# Nanobody design against a bacterial integron gene cassette protein

Target, an integron gene cassette protein from bacteria: MLRKGPYLKKEWCIQVLENALRSEPQEGNRYRFWGPIVELEGRILRVITLEDKVTIHNAFPDRGFKP

Starting nanobody (VHH), numbered sequentially along the chain: DVQLVESGGGLVQAGGSLRVSCAASGRTLSLFAIGWFRQAPGKEREFVAAISWSSGSTYYADSVKGRFTISRDSAKNTVYLQMNSLKPEDTAVYYCAADVLIGGRVSRNPDDWLYWGQGTQVTVSS

In silico complex, binder last:
């Protein structure tokens, strides 16, 4: 369940976490992941997890992502 | 796609014990919590218990705390629900379900869960 943008889906977050192009720690003992979404023709979603790298905190599109 | 297959349901006397199992396959389980819901005739599905695959953290409905134990076997990709001190009100179809963890909590709302098994009947006689 995501509070971001119309039509964000849990399945997209799973795709990103399984197939991330990049990941890195961020403030608050969290991690951020970027990955393409097949159903959106490769658009990039940023998924933020807790420190365990699996519990989803937030997700939203990231048009500014550069690998 | 996570496929979930329940087994181990049956008929048991009140006060007895039963273990139901949920075999999971299809995707990386470490992203999921696996849990159990139950539905008695004429009632809505209600949350019973869940376990986070990666951390092993467990969650229980108040009605089953102290009587039911959820566990996992990583080698077999299987989740178990050990049900002790069973009561006639525990009679239900027990469904295995999988969902992702959001905000460090599992949802107790069945509508939030992504994948479901077909259910196994547990009947507790007086």
């Amino acid at each position: 369940m995501l509070r971001k943008g119309p039509y964000l889906k849990k399945e997209w977050c799973i795709q990103v976490l399984e197939n991330a192009l990049r990941s890195e720690p961020q403030e608050g003992n969290r991690y951020r992941f970027w990955g393409p979404i097949v159903e959106l023709e490769g658009r990039i979603l940023r998924v933020i997890t807790l420190e365990d790298k699996v519990t989803i905190h937030n997700a939203f599109p990231d048009r500014g992502f550069k690998p | 796609d996570v496929q979930l297959v329940e087994s181990g349901g049956g008929l048991v006397q009140a006060g007895g014990s039963l273990r139901v199992s949920c075999a999971a396959s299809g995707r990386t389980l470490s992203l999921f919590a696996i849990g159990w819901f139950r539905q008695a005739p004429g009632k809505e599905r209600e949350f019973v218990a869940a376990i986070s695959w990666s951390s092993g953290s467990t969650y229980y409905a108040d009605s089953v705390k102290g009587r039911f134990t959820i566990s996992r076997d990583s080698a077999k990709n299987t989740v178990y629900l050990q049900m002790n001190s069973l009561k006639p009100e525990d009679t239900a179809v027990y469904y295995c379900a999988a969902d992702v963890l959001i905000g460090g909590r599992v949802s107790r709302n069945p509508d939030d869960w992504l994948y479901w098994g077909q259910g196994t009947q547990v009947t507790v006689s007086s």

All structures and outcomes here were predicted by computation, and none was measured in an experiment.

## CDR3 and CDR1 at the target's strand and helix

Round 1 made the swaps L101T/G103N/D112E/L114F, and predicted affinity decreased sharply. In the parent, the best design so far, L101 and G103 formed backbone hydrogen bonds with target I56, while D112 and L114 met target K10. The variant could not be placed reliably on the target, and no single swap could be blamed.

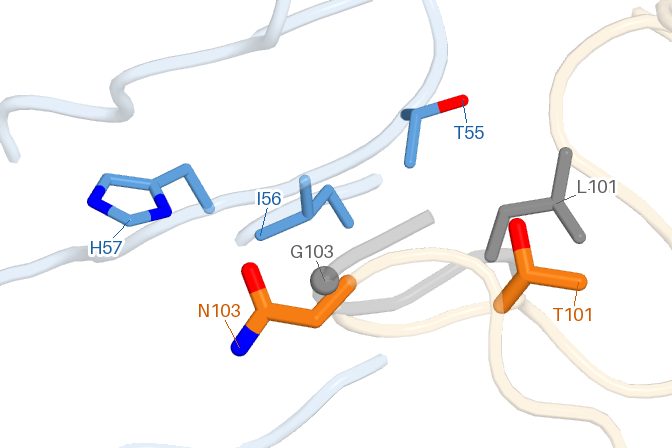
G103N and L101T near target T55, I56 and H57, with old side chains in gray, new ones in orange and target residues in blue. Here and below, any dashes link polar atoms that lie close in one sampled model; the text counts only contacts that most of the models share.

In round 2, R27F was predicted to weaken binding. The CDR1 arginine had formed salt bridges with target E11 and E18 and rested against I14. With phenylalanine, the binding arrangement became uncertain. An aromatic ring cannot pair with carboxylates as arginine does, so the lost charge was a likely cause.

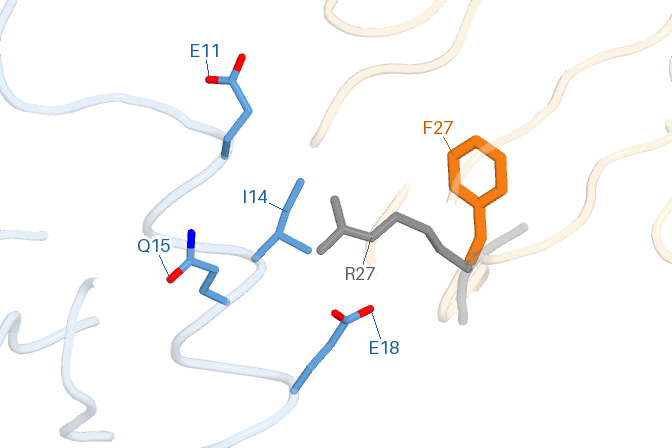
R27F beside target E11, I14, Q15 and E18.

G103D, in round 3, was expected to help. Aspartate kept glycine's backbone hydrogen bond with target I56, and its side chain both hydrogen-bonded to target H57 and packed against it. This added grip probably outweighed the loss of packing between binder I102 and target K10. The variant became the parent.

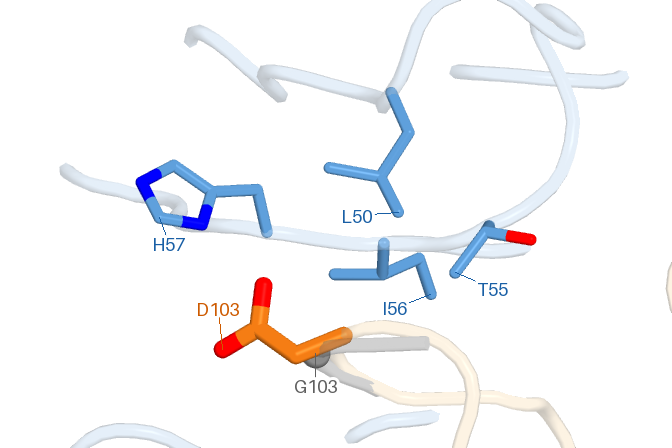
G103D with target L50, T55, I56 and H57.

Round 4 combined F32L/D103Q/G104A/R105S, which decreased predicted affinity. The smaller L32 only grazed target I14, and Q103 kept the backbone bond but lost H57. Positions 104 and 105 made little contact before or after. Binder R27 and Y115 also let go of target E11, and new packing by binder T28 and I102 apparently did not compensate.

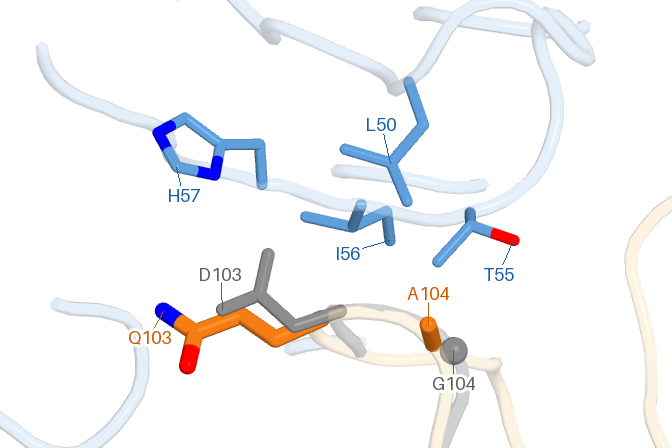
D103Q and G104A near target L50, T55, I56 and H57.

Round 5 tested D99L, a swap predicted to weaken binding greatly. Binder D99 had formed a salt bridge with target K10, and the leucine variant gave no dependable complex. Leucine is similar in size but uncharged, which suggested that the lysine needed an acidic partner here.

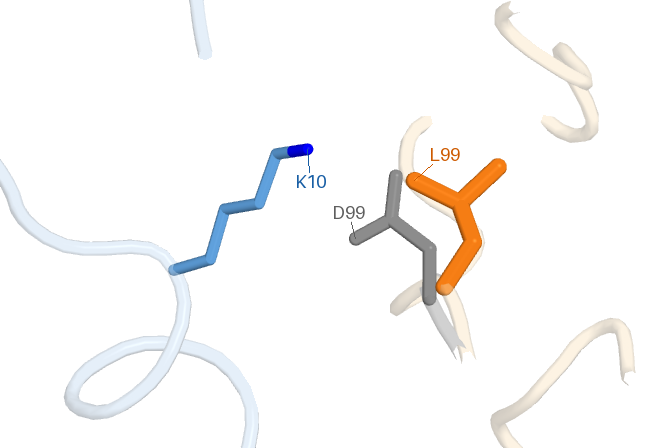
D99L near target K10, with the variant laid onto the earlier design's pose.

With L31I/D103S in round 6, predicted affinity fell steeply. Binder L31 had nestled against target L17, E18 and V54, and D103 had held H57. The variant's position on the target was unresolved. Isoleucine branches closer to the backbone and serine is shorter than aspartate, so either might have spoiled the fit.

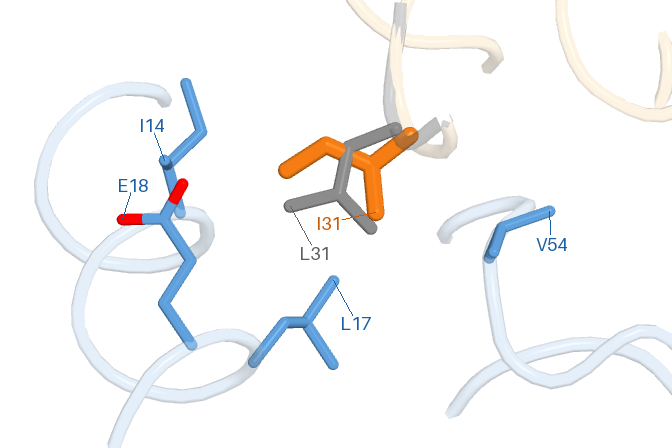
L31I among target I14, L17, E18 and V54.

I102R, in round 7, was expected to hurt. The isoleucine had lain in light contact with target M1, K10, T55 and I56. Arginine packed against K10 but brought its positive charge close to the lysine's, and repulsion plausibly outweighed the closer contact.

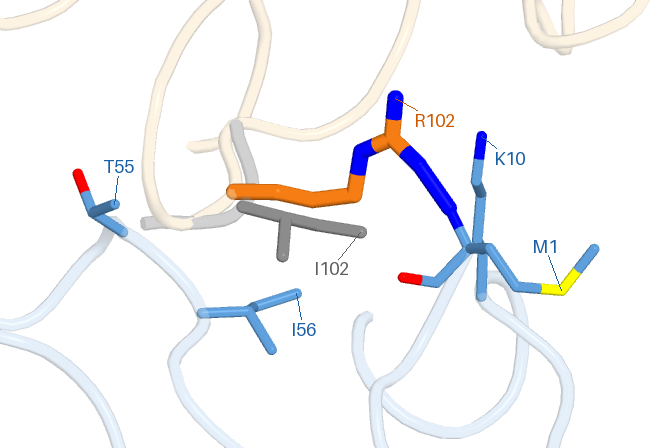
I102R near target M1, K10, T55 and I56.

Round 8 introduced L101D/D103N/G104K/D112T and was predicted to weaken binding. The backbone bonds to target I56 and K10 survived, as such bonds need no particular side chain, and K104 gained packing on target L50. N103 still hydrogen-bonded to H57 but no longer packed against it, while binder R27 and Y115 lost their links to target E11. Those losses may have explained the decline.

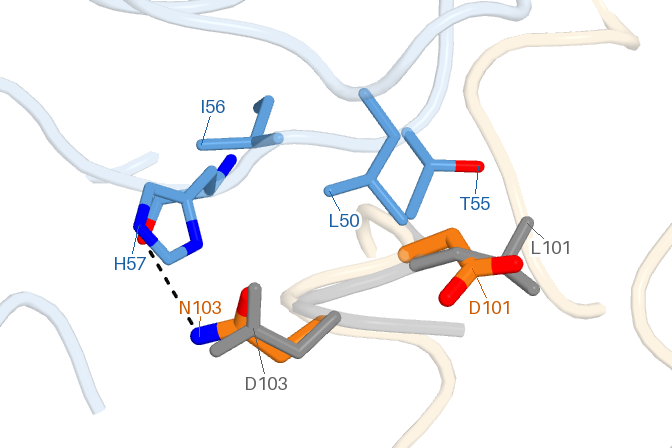
D103N and L101D beside target L50, T55, I56 and H57.

## CDR2 and the loop around target D52

For S52R/Y115A in round 9, predicted affinity increased greatly. Binder S52 had made no lasting contact, whereas the long, positive arginine reached target D52 for a salt bridge and hydrogen-bonded to target T55. A115 gave up tyrosine's hydrogen bond to target E11, while binder T28 gained hydrogen bonds and packing at target E18. The arginine seemed the likelier source of the gain, though it was not tested alone. Both swaps were carried forward.

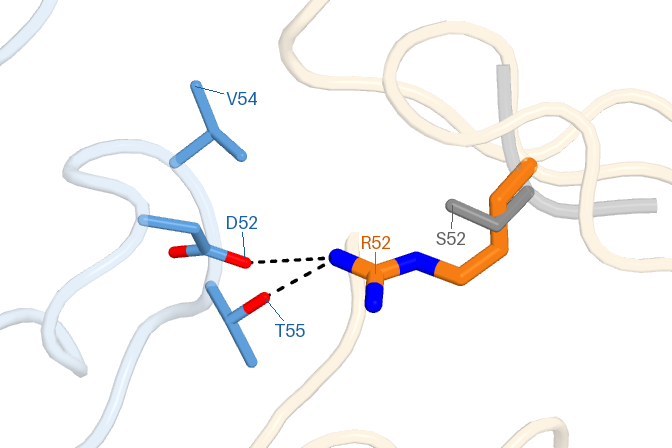
Binder S52R with target D52, V54 and T55.

Round 10, F32E/S54E/G104T/D112W, was expected to hurt badly. In the parent, F32 had covered target I14, S54 and G104 had skimmed target V54 and T55, and D112 had a backbone hydrogen bond with target K10. No trustworthy complex emerged. A carboxylate against hydrophobic I14 was one plausible problem, and the bulk of tryptophan another.

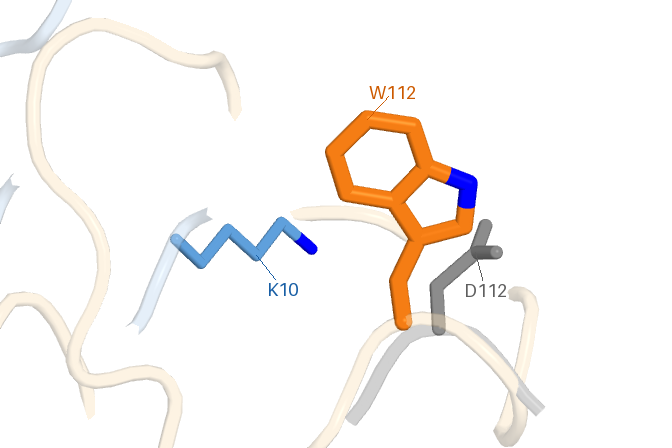
D112W near target K10, with the variant superimposed on the earlier design's pose.

Round 11 tried G104D alone, and predicted affinity decreased. Glycine had brushed target T55, and aspartate only brushed L50 and T55. These faint contacts did not explain the result.

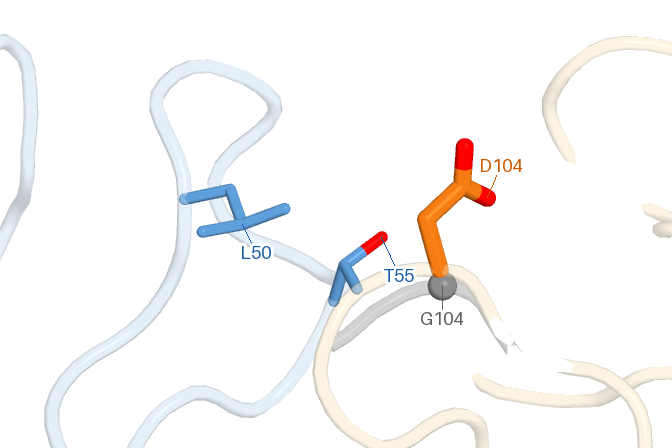
G104D next to target L50 and T55.

## The helix face and the flanks of CDR3

T28I/F32N/D103F/D111E, in round 12, was predicted to weaken binding severely, and the variant could not be positioned with confidence. The swaps removed the T28 hydroxyl that bonded to target E18, the F32 ring on target I14 and the D103 carboxylate at target H57. Binder D111 had no regular partner. Any of the first three changes could have contributed.

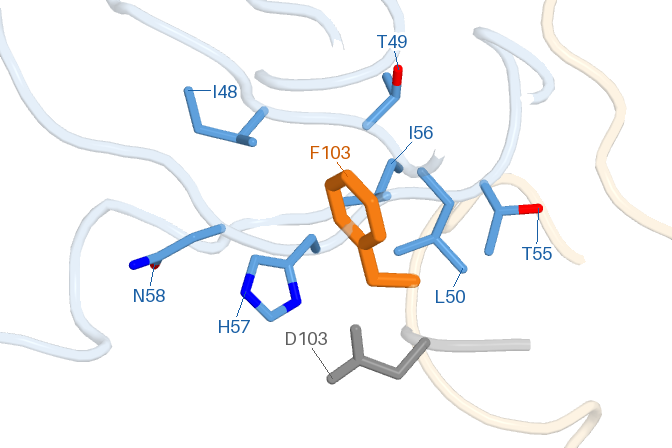
D103F near target L50, T55, I56, H57 and N58, with the variant overlaid on the earlier design's pose.

Round 13 brought A33L/G104D/D112L/A115R, which was expected to help. Unlike alanine, R115 reached target E11 and formed a salt bridge. L112 preserved the backbone bond to target K10, and position 33 stayed out of contact. Binder R27 traded its E18 salt bridge and I14 packing for a hydrogen bond to target N19, while binder D1 gained a backbone bond to E18 and T28 lost its side-chain bond there.

D104 sat near the like charge of target D52. Since G104D alone had been expected to hurt, it was probably offset by the other swaps, perhaps mainly by A115R. All four entered the new parent.

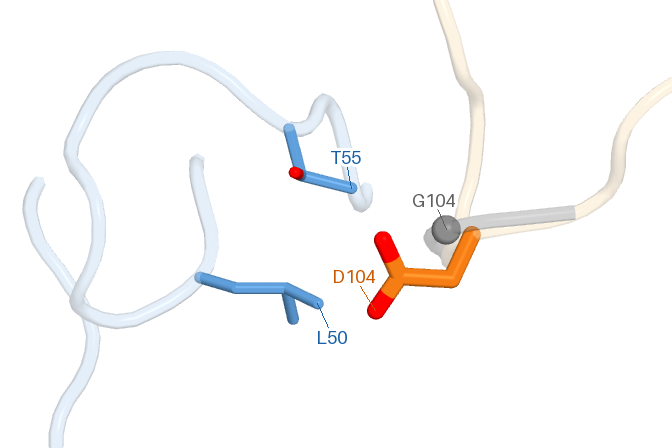
G104D alongside target L50 and T55.

In round 14, R27L/L31Y decreased predicted affinity sharply. R27 had packed against target E18 and hydrogen-bonded to its backbone and to N19, but leucine made no sustained contact. Y31 kept the packing on target L17, E18 and V54 and extended it to I14. Binder D1 and T28 lost their backbone bonds to E18, although T28 regained its side-chain bond. The wider hydrophobic contact apparently could not replace this polar network.

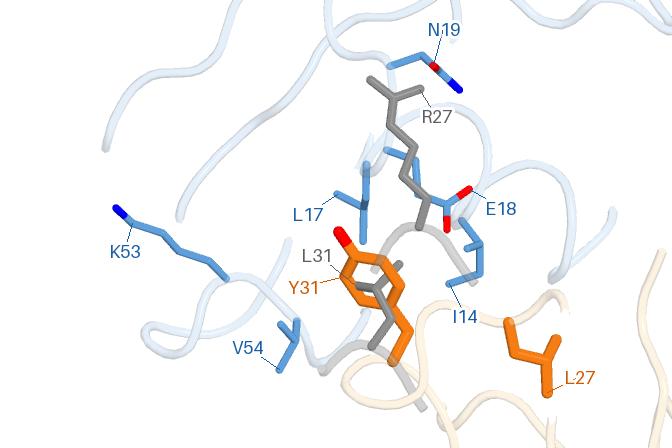
L31Y and R27L near target I14, L17, E18, N19 and V54.

R105V, in round 15, left predicted affinity essentially unchanged. Neither arginine nor valine engaged the target steadily, which probably explained why such different side chains were interchangeable. The parent was kept.

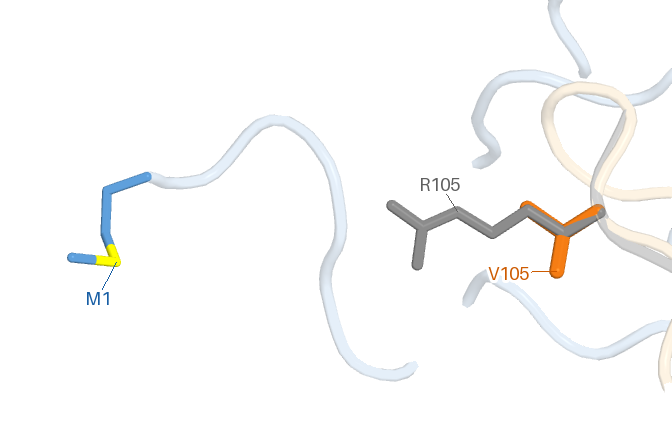
R105V, with target M1 drawn.

Round 16 paired D103F/R115Y and was predicted to weaken binding greatly. In this parent, D103 had a salt bridge with target K4 as well as its hydrogen bond to H57. Phenylalanine lost both, although it packed on target M1 and H57 and kept the backbone bond to I56. Y115 only grazed target E11 and I14, where arginine had formed a salt bridge with E11. Binder R27 shifted from N19 back to a salt bridge with E18. Exchanging charged partners for aromatic rings was the likely cost, though its division between the swaps was unknown.

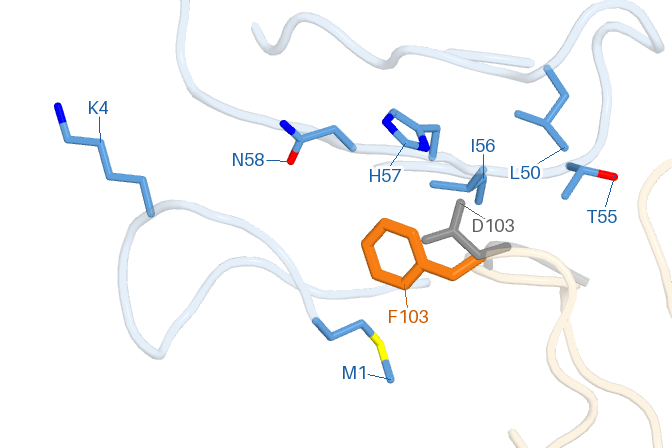
D103F among target M1, K4, T55, I56 and H57.

F32N/D104A/R105K/R115Y, in round 17, was expected to hurt considerably, and the modelled complex was too uncertain to read. D104A removed a charge near target D52, and position 105 had no steady contact to lose. The likelier culprits were F32N, which took the ring away from target I14, and R115Y, which removed the positive partner of target E11.

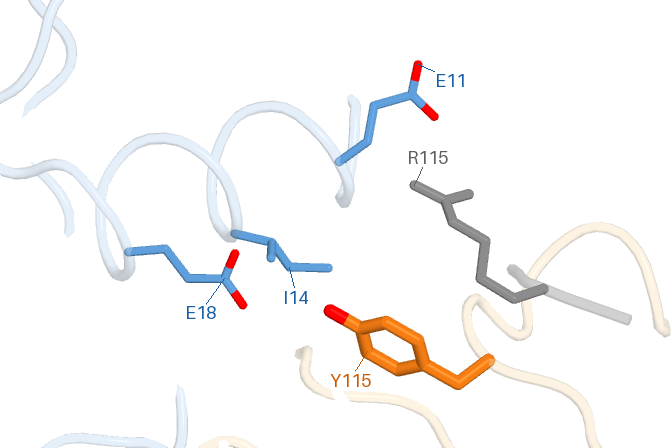
R115Y near target E11, I14 and E18.

Round 18 made R27N/R52S/S54M/L114Y, and predicted affinity decreased. The shorter N27 lost target E18 and N19, and binder S52 lost target D52 and T55. M54 packed on target V54 where serine had merely brushed it, and Y114 lay against target E11 and I14 rather than K10. The added packing apparently did not make up for the two arginines.

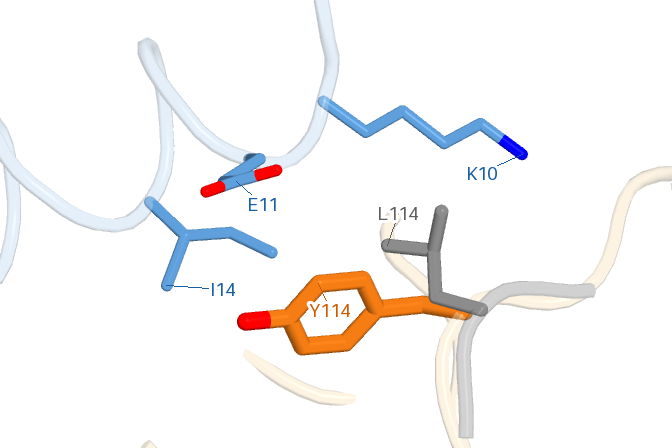
L114Y beside target K10, E11 and I14.

## The resulting complex

The best design was the parent from round 13, which differed from the start by A33L/S52R/G103D/G104D/D112L/Y115R. Its predicted affinity was far higher than the starting nanobody's, and its interface was modelled with confidence.

Its sequence: DVQLVESGGGLVQAGGSLRVSCAASGRTLSLFLIGWFRQAPGKEREFVAAIRWSSGSTYYADSVKGRFTISRDSAKNTVYLQMNSLKPEDTAVYYCAADVLIDDRVSRNPDLWLRWGQGTQVTVSS

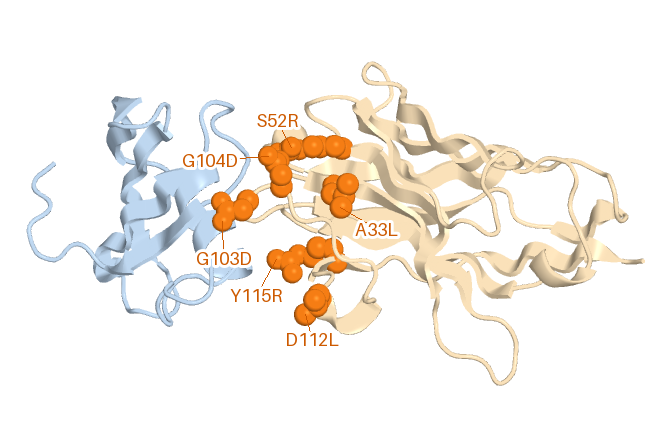
The whole final complex, with the target in pale blue, the binder in pale orange and side chains that differ from the start as orange spheres.

## What this target wants from a binder

The predictions favored complementary charges around a hydrophobic patch. The binder's acidic residues were D99, facing target K10, and D103, facing target K4 and H57. Its arginines were R27 at target E18 and N19, R52 at target D52 and T55, and R115 at target E11. Single swaps supported D99, D103 and R27, whereas the case for R52 and R115 rested on combined swaps.

The patch of target I14, L17, V54 and I56 was covered by binder L31, F32 and V100, with I102 and L114 packed against target K10. The predictions favored keeping these positions hydrophobic, and every variant that replaced L31 or F32 was expected to bind less well, though always alongside other swaps. Backbone hydrogen bonds from binder positions 101 and 103 to target I56, 112 to K10 and 28 to E18 completed the interface. Position 105 tolerated valine as well as arginine.

The predictions argued against a positive charge at 102, beside target K10, and against trading the charged anchors for hydrophobic side chains. Aspartate at 104 was disfavored on its own, despite its presence in the best design.